# Designing a minibinder for the ribonuclease P protein

Our target is the ribonuclease P protein component from Alphaproteobacteria.

Here is its sequence: MFMPILLQSIKKRIDFLRISKVGRKKFTKGFILQKVKRNDSSNTYLNKDFARVGLTVTKKVGTAVVRNKIKRRLRSLSNEILTNVGKKNYDYVIIANKKAAVMKYQELKEDLINAIK

And here is our starting binder: EEEELTFESVVNYFKEMAENFGLPEMIELIPDLVKSSKSAEELLEKAYKALMEILESEDFDYDEEQ

Predicted starting complex, target first:
């Protein structure tokens, strides 16, 4: 029996940059997953119950239509996977490439599951 | 599935990654990365770092919300 975790969005560029510098990286066919455990710098024991995820795609990947498709697919995927197999007290950033628009959802799912571990 | 880690497999992987991200400058760096690396694992690490540095200079369309 799994216990889903709360998942919040990373919205600030400085958080993306910070995670990029210190996070562990896993590369997959359609995206790079960055992950870092949040430090206990204040009352972070309250942060043990949620993960955060940021989704990014470079503008060079394609048109706005393609990029929005990628973001929609990865938002759905991250909500499904990270709430179930993500680690609480972790921050995740996904940097997608153009393959994420066309890969089978099941393949993206398996890649994300493996990248989280 | 796990691929054998060789210089060739790493080069092919990052050429594909560069194409998928639309980053031709990454492809141009690969020969220098190969020359400076003593093993496929070192090449892999350097190529990841180079790719991330290039990506950090790119315009991102992050799922913001805003």
């Amino acid at each position: 029996m799994f216990m889903p975790i709360l998942l919040q969005s990373i919205k600030k560029r400085i958080d993306f940059l910070r995670i990029s510098k210190v996070g562990r990286k896993k590369f997959t066919k359609g995206f790079i997953l960055q992950k870092v455990k949040r430090n206990d710098s204040s009352n972070t024991y309250l942060n043990k119950d949620f993960a955060r995820v940021g989704l990014t795609v470079t503008k060079k990947v394609g048109t706005a239509v393609v990029r929005n498709k990628i973001k929609r697919r990865l938002r759905s995927l991250s909500n499904e996977i990270l709430t179930n197999v993500g680690k609480k007290n972790y921050d995740y950033v996904i940097i997608a490439n153009k393959k994420a628009a066309v890969m089978k959802y099941q393949e993206l799912k398996e890649d994300l599951i493996n990248a989280i571990k | 599935e796990e691929e054998e880690l060789t210089f060739e497999s790493v080069v092919n992987y990052f050429k594909e990654m560069a194409e998928n991200f639309g980053l031709p400058e990454m492809i141009e760096l690969i020969p220098d990365l190969v020359k400076s690396s003593k093993s496929a694992e070192e090449l892999l690490e350097k190529a990841y770092k180079a790719l991330m540095e290039i990506l950090e200079s790119e315009d991102f369309d992050y799922d913001e919300e805003q």

Every structure and binding effect I describe is a model's prediction, so please don't take any as an experimental finding.

## 1. D59Y

We begin in a binder loop, where D59 lies against the target's K59 and shares a backbone hydrogen bond with it. We replace this aspartate with tyrosine.

The D59Y variant shows poorer predicted binding. The model cannot place it reliably, so we have no new contacts to interpret. Perhaps a bulky, neutral ring suits the neighboring lysine less than an acid does. The starting design remains our parent sequence, the one we mutate and compare against.

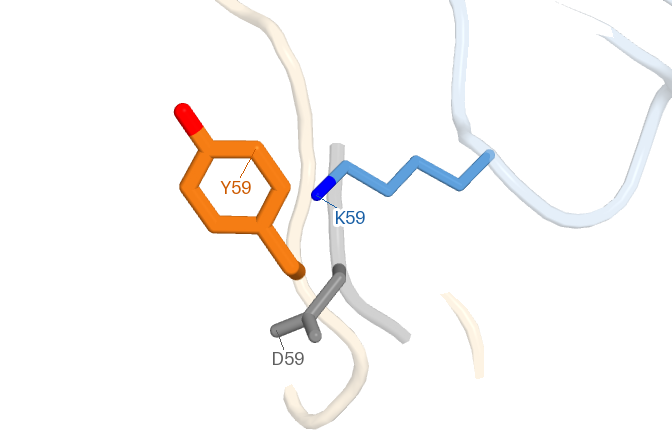
D59Y beside target K59, with the old side chain in gray, the new one in orange and the target in blue. These views use one predicted model apiece and draw its polar contacts as dashes; only those that persist from model to model count as bonds in the text.

## 2. Y48V

Now to the binder's third helix, where Y48 rests on the target's F27. Valine replaces its ring with a small, branched side chain.

Y48V is predicted to be binding-neutral. Valine still reaches F27, although the binder's M52 loses touch with that ring. Position 48 apparently doesn't need to be aromatic. We keep the parent sequence.

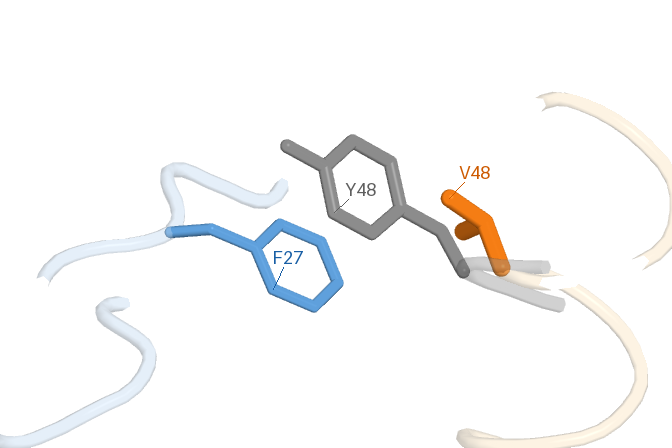
Y48V next to the target's F27.

## 3. L55F

Further along that helix, the binder's L55 only grazes target I32 and T58. Phenylalanine offers a larger hydrophobic surface.

So here's the deal with the L55F variant: it's predicted to bind the target worse. The ring does settle against target I32, T58 and I95. But binder M52 comes away from target F27, and binder E56 loses its hydrogen bond to target S20. The extra bulk may disturb how the helix sits, and leucine stays.

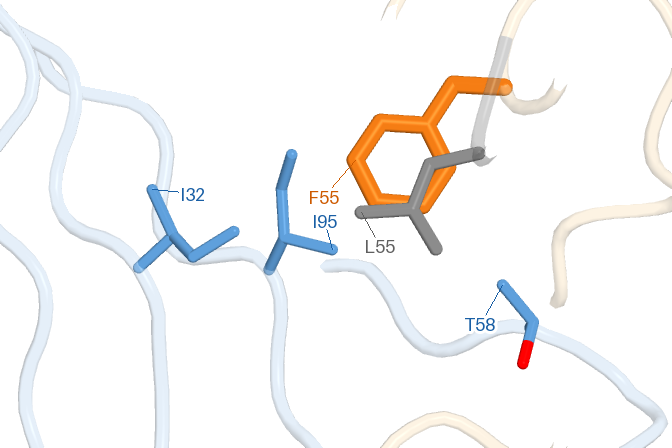
L55F with target residues I32, T58 and I95.

## 4. E16Q

In the binder's first helix, E16 just brushes the target's K99. Glutamine keeps roughly the same shape and removes the charge.

For E16Q, the model expects binding to fall. Glutamine finds no lasting partner, though elsewhere binder D59 gains a salt bridge to target K59. My reading is that an acid near a lysine can provide attraction even without close contact. We retain glutamate.

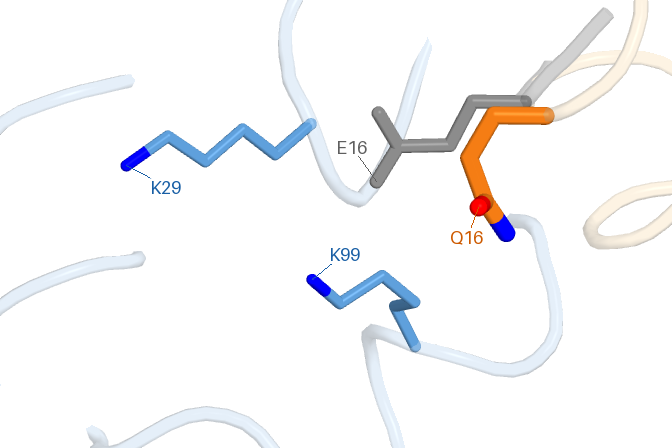
E16Q shown with the target's K29 and K99.

## 5. D63E

In the binder's tail, D63 leans on target L55 and K71, shares a backbone hydrogen bond with that leucine, and forms a salt bridge with target R75. Glutamate lengthens the acid by one carbon.

The D63E variant shows essentially unchanged binding in the model. The L55 and R75 interactions survive, while the K71 contact goes, as does the hydrogen bond from binder E56 to target S20. Either acid seems to supply what matters here. The parent sequence stands.

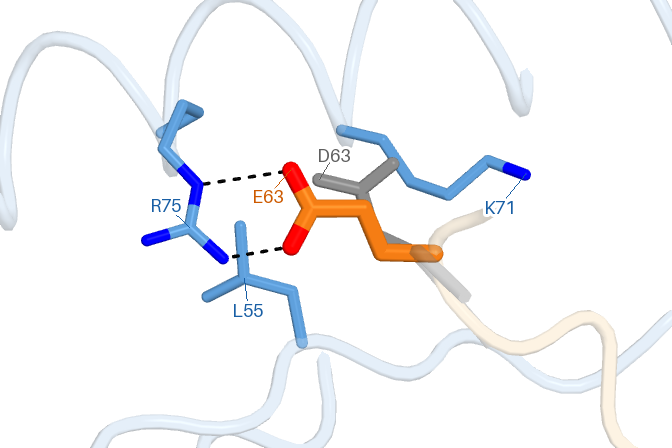
D63E among target residues L55, K71 and R75.

## 6. E58W

The binder's loop residue E58 touches target T58 and K60 and makes a salt bridge with the lysine. We substitute tryptophan, which is large and uncharged.

E58W is a large loss for predicted binding, and no trustworthy bound arrangement emerges. Tryptophan cannot form that salt bridge, which is a plausible cause, though its bulk could matter too. We leave it behind.

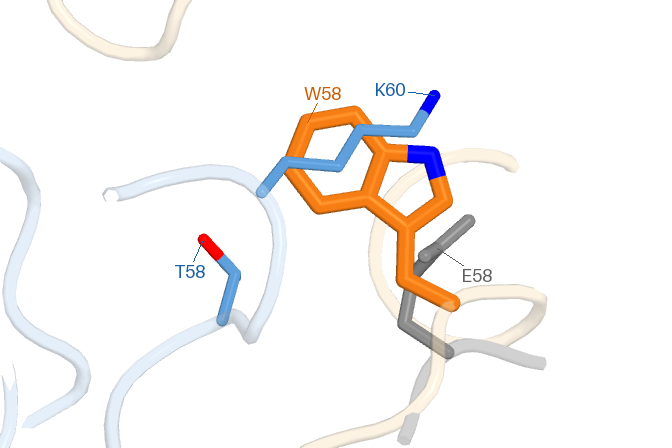
E58W alongside the target's T58 and K60.

## 7. F60M

On the binder's strand, F60 lies across target T56 and T58. Methionine is also hydrophobic, but slimmer and more flexible.

Here's the deal with F60M: the model has it binding the target better. Methionine keeps only the T58 contact, and binder D59 gains a salt bridge to target K59. Meanwhile, binder M17 leaves target F27, and binder E56 drops its hydrogen bond to target S20. Possibly a flexible side chain lets the strand and adjoining loop settle more comfortably. This becomes our parent sequence.

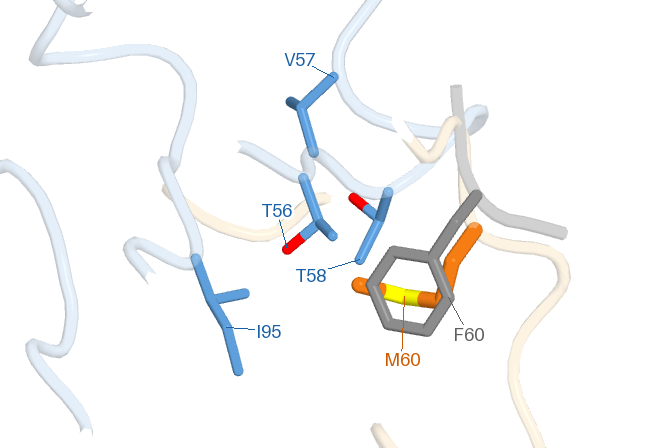
F60M with the target's T56, V57, T58 and I95.

## 8. D59E

Binder D59 now holds target K59 through a salt bridge as well as packing and a backbone hydrogen bond. What happens with the longer glutamate?

For D59E, the model expects binding to hold. The backbone bond and packing remain, but the salt bridge disappears, so that bridge looks dispensable. Remembering the tyrosine, I'd infer that this position prefers a modestly sized acid that preserves the backbone pairing. We stay with aspartate.

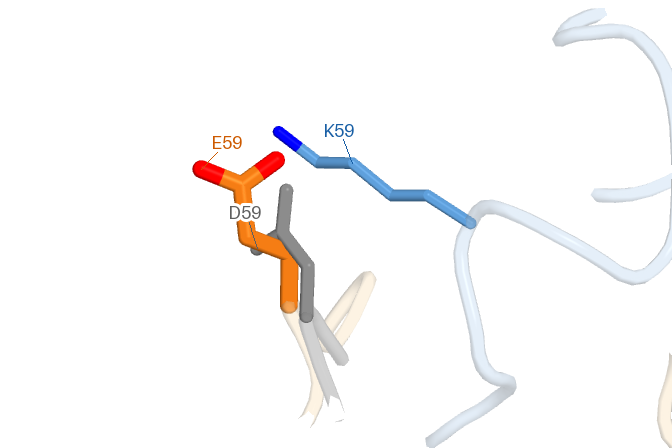
D59E beside the target's K59.

## 9. E58W

We return to tryptophan at binder position 58, now with M60 in place. In this parent sequence, E58 nestles against target K60 and pairs with its charge.

The E58W variant shows far poorer predicted binding. Tryptophan still touches K60, but the lysine loses its salt bridges to both position 58 and binder E25. Binder D61 also stops pressing against target V57, although binder E56 regains its hydrogen bond to target S20. Both backgrounds suggest that K60 wants an acidic partner, and we keep E58.

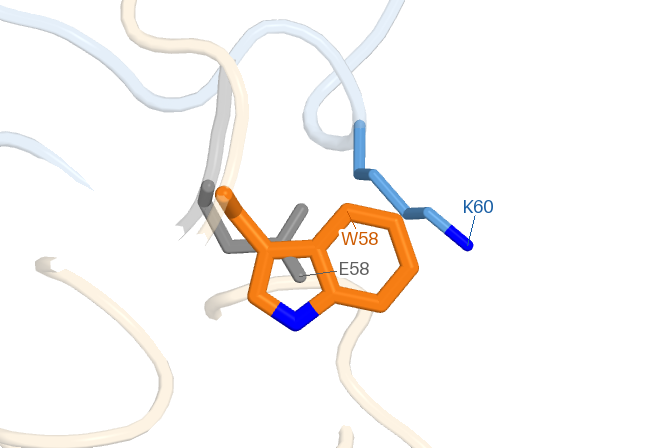
E58W next to the target's K60.

## 10. D63E

We also revisit D63E in the M60 background. Binder D63 still contacts target L55 and K71, with its backbone bond to L55 and its salt bridge to target R75.

D63E is again binding-neutral in the prediction. Glutamate gives up K71 and keeps the rest, while binder E65 picks up a salt bridge to target K11. Side-chain length seems to matter little between these acids. The parent sequence is unchanged.

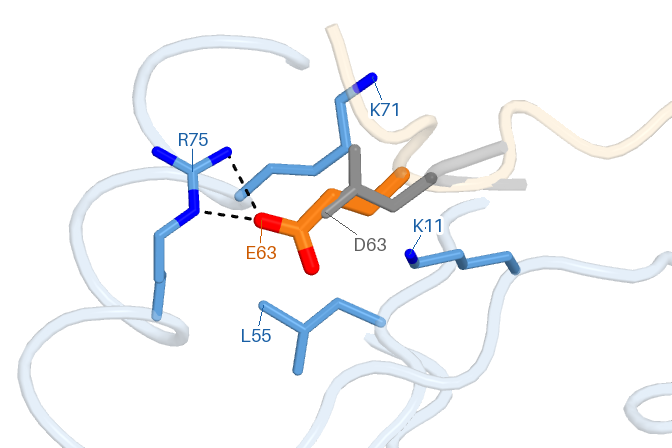
D63E with target residues K11, L55, K71 and R75.

## 11. L51K

Back in the third helix, binder L51 sits against the target's F27 and I32. Lysine swaps its branched hydrocarbon for a long chain with a positive tip.

So here's the story with L51K: it's expected to bind far worse. The model offers no dependable picture of the complex. A likely explanation is the cost of burying a charge against hydrophobic residues, along with the loss of leucine's fit. We discard the mutation.

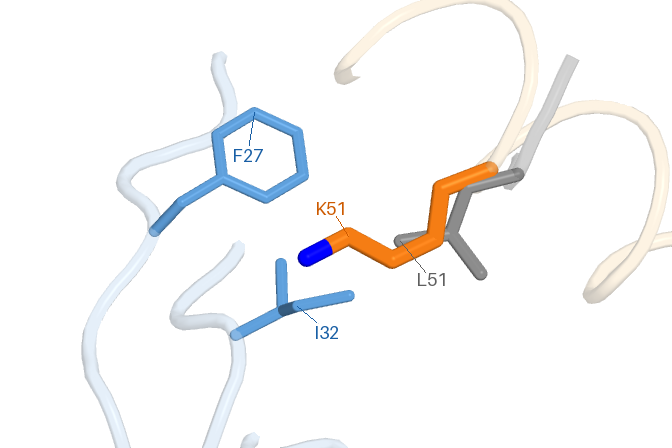
L51K shown with the target's F27 and I32.

## 12. E1S

At the binder's very beginning, E1 sits in a loop and makes no sustained contact with the target. We change it to a small, neutral serine.

For E1S, the model expects binding to rise. Serine doesn't engage the target either, so the contacts don't explain this result. We carry E1S forward alongside F60M.

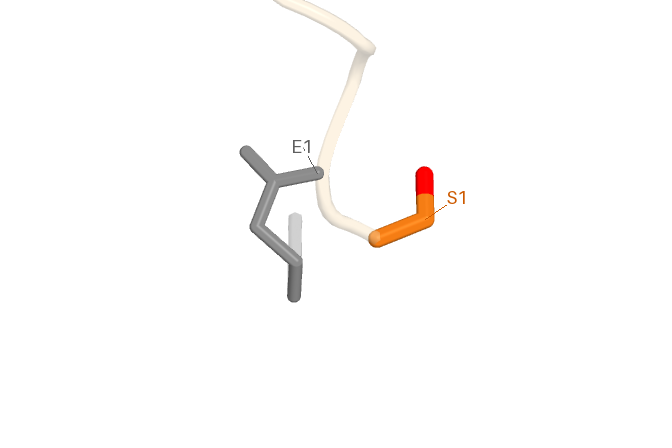
E1S with the old binder overlaid on the new pose, and no target residue near enough to draw.

## 13. Y48E

Let's look again at binder Y48, still resting on target F27 from the third helix. This time we exchange the ring for a negatively charged glutamate.

The Y48E variant shows better predicted binding. Glutamate still contacts F27, presumably through its hydrocarbon stem, and no new salt bridge appears. Since valine made little difference earlier, simply removing the ring is unlikely to be the reason. Negative charge may suit this lysine-rich target, but the contacts don't settle that. Y48E joins the parent sequence.

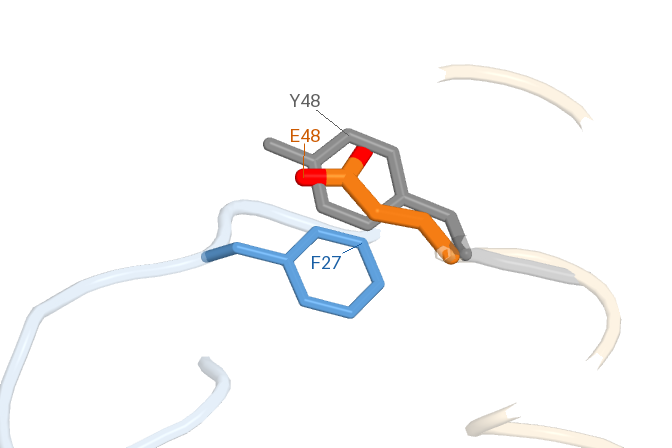
Y48E beside the target's F27.

## 14. E64Y

Out in the binder's tail, E64 makes only glancing contact with target K11. We put a tyrosine there.

E64Y comes out neutral for computed binding. The ring now lies against target K11 and F16, so added contact needn't bring any advantage. Perhaps the packing only makes up for the lost charge. We keep E64.

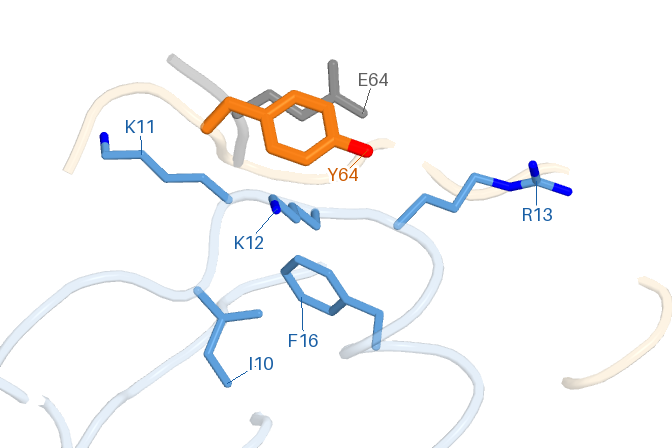
E64Y with target residues I10, K11, K12, R13 and F16.

## 15. Y13F

In the first helix, binder Y13 hardly reaches the target's F27. Phenylalanine keeps the ring and removes only the hydroxyl group.

And the deal with Y13F is that it's predicted to bind better. The ring now fits against target F27, T28 and K29. Binder F14 and M17 also meet F27, and binder E16 forms a salt bridge with target K99, although binder F21 loses a backbone hydrogen bond to target T58. Shedding a polar group that is costly to bury probably lets this helix sit more snugly. We adopt the mutation.

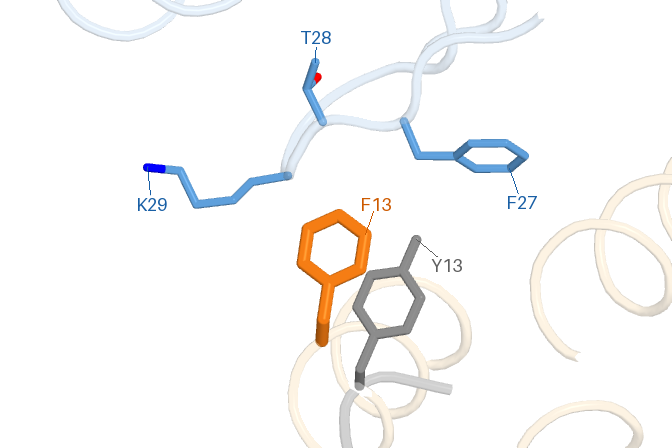
Y13F among the target's F27, T28 and K29.

## 16. L51Y

In this parent sequence, binder L51 contacts target F27 from the third helix. Tyrosine offers that aromatic residue another ring as a neighbor.

For L51Y, the model expects binding to fall. Tyrosine only skims F27, even though binder F21 recovers its backbone hydrogen bond to target T58. Taken with the lysine result, this suggests a site suited to a compact, nonpolar side chain. Leucine stays.

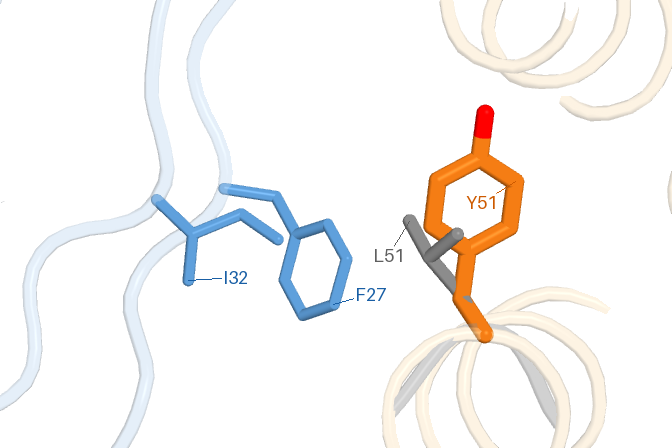
L51Y alongside target residues F27 and I32.

## What this target wants

Our best design is E1S+Y13F+Y48E+F60M, which is predicted to bind far better than the start, with a confidently modelled interface.

Here is its sequence: SEEELTFESVVNFFKEMAENFGLPEMIELIPDLVKSSKSAEELLEKAEKALMEILESEDMDYDEEQ

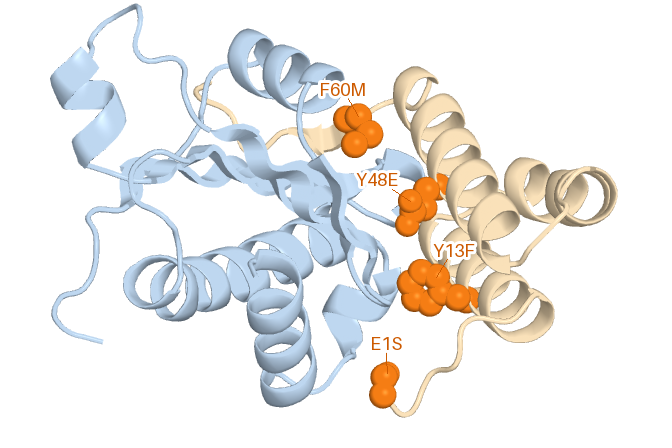
The whole final complex, with the target in pale blue, the binder in pale orange and the side chains that differ from the start as orange spheres.

So what should you take home? First, the predictions favor hydrophobic cover for the target's strands. Binder F13, F14, M17, L51 and M52 gather around target F27, while binder F21 covers target I32 and I95. Phenylalanine is preferred to tyrosine at binder position 13, leucine to the alternatives tried at 51 and 55, and methionine to phenylalanine at 60.

Second, they favor backbone pairing supported by acids. Binder N20, D59, D61 and D63 bond to the backbones of target K98, K59, V57 and L55, respectively. Around them, binder E25 and E58 pair with target K60, binder E16 with target K99, binder D61 with target R67 and K71, and binder D63 with target K11 and R75. Either acid serves at binder positions 59 and 63. Glutamate at 48 and serine at 1 are also favored, for less clear reasons.

Finally, the predictions argue against large rings at binder positions 51, 55, 58 and 59, against lysine at 51, and against neutralizing E16. Above all, they favor keeping an acid facing the target's K60 and a leucine against its F27.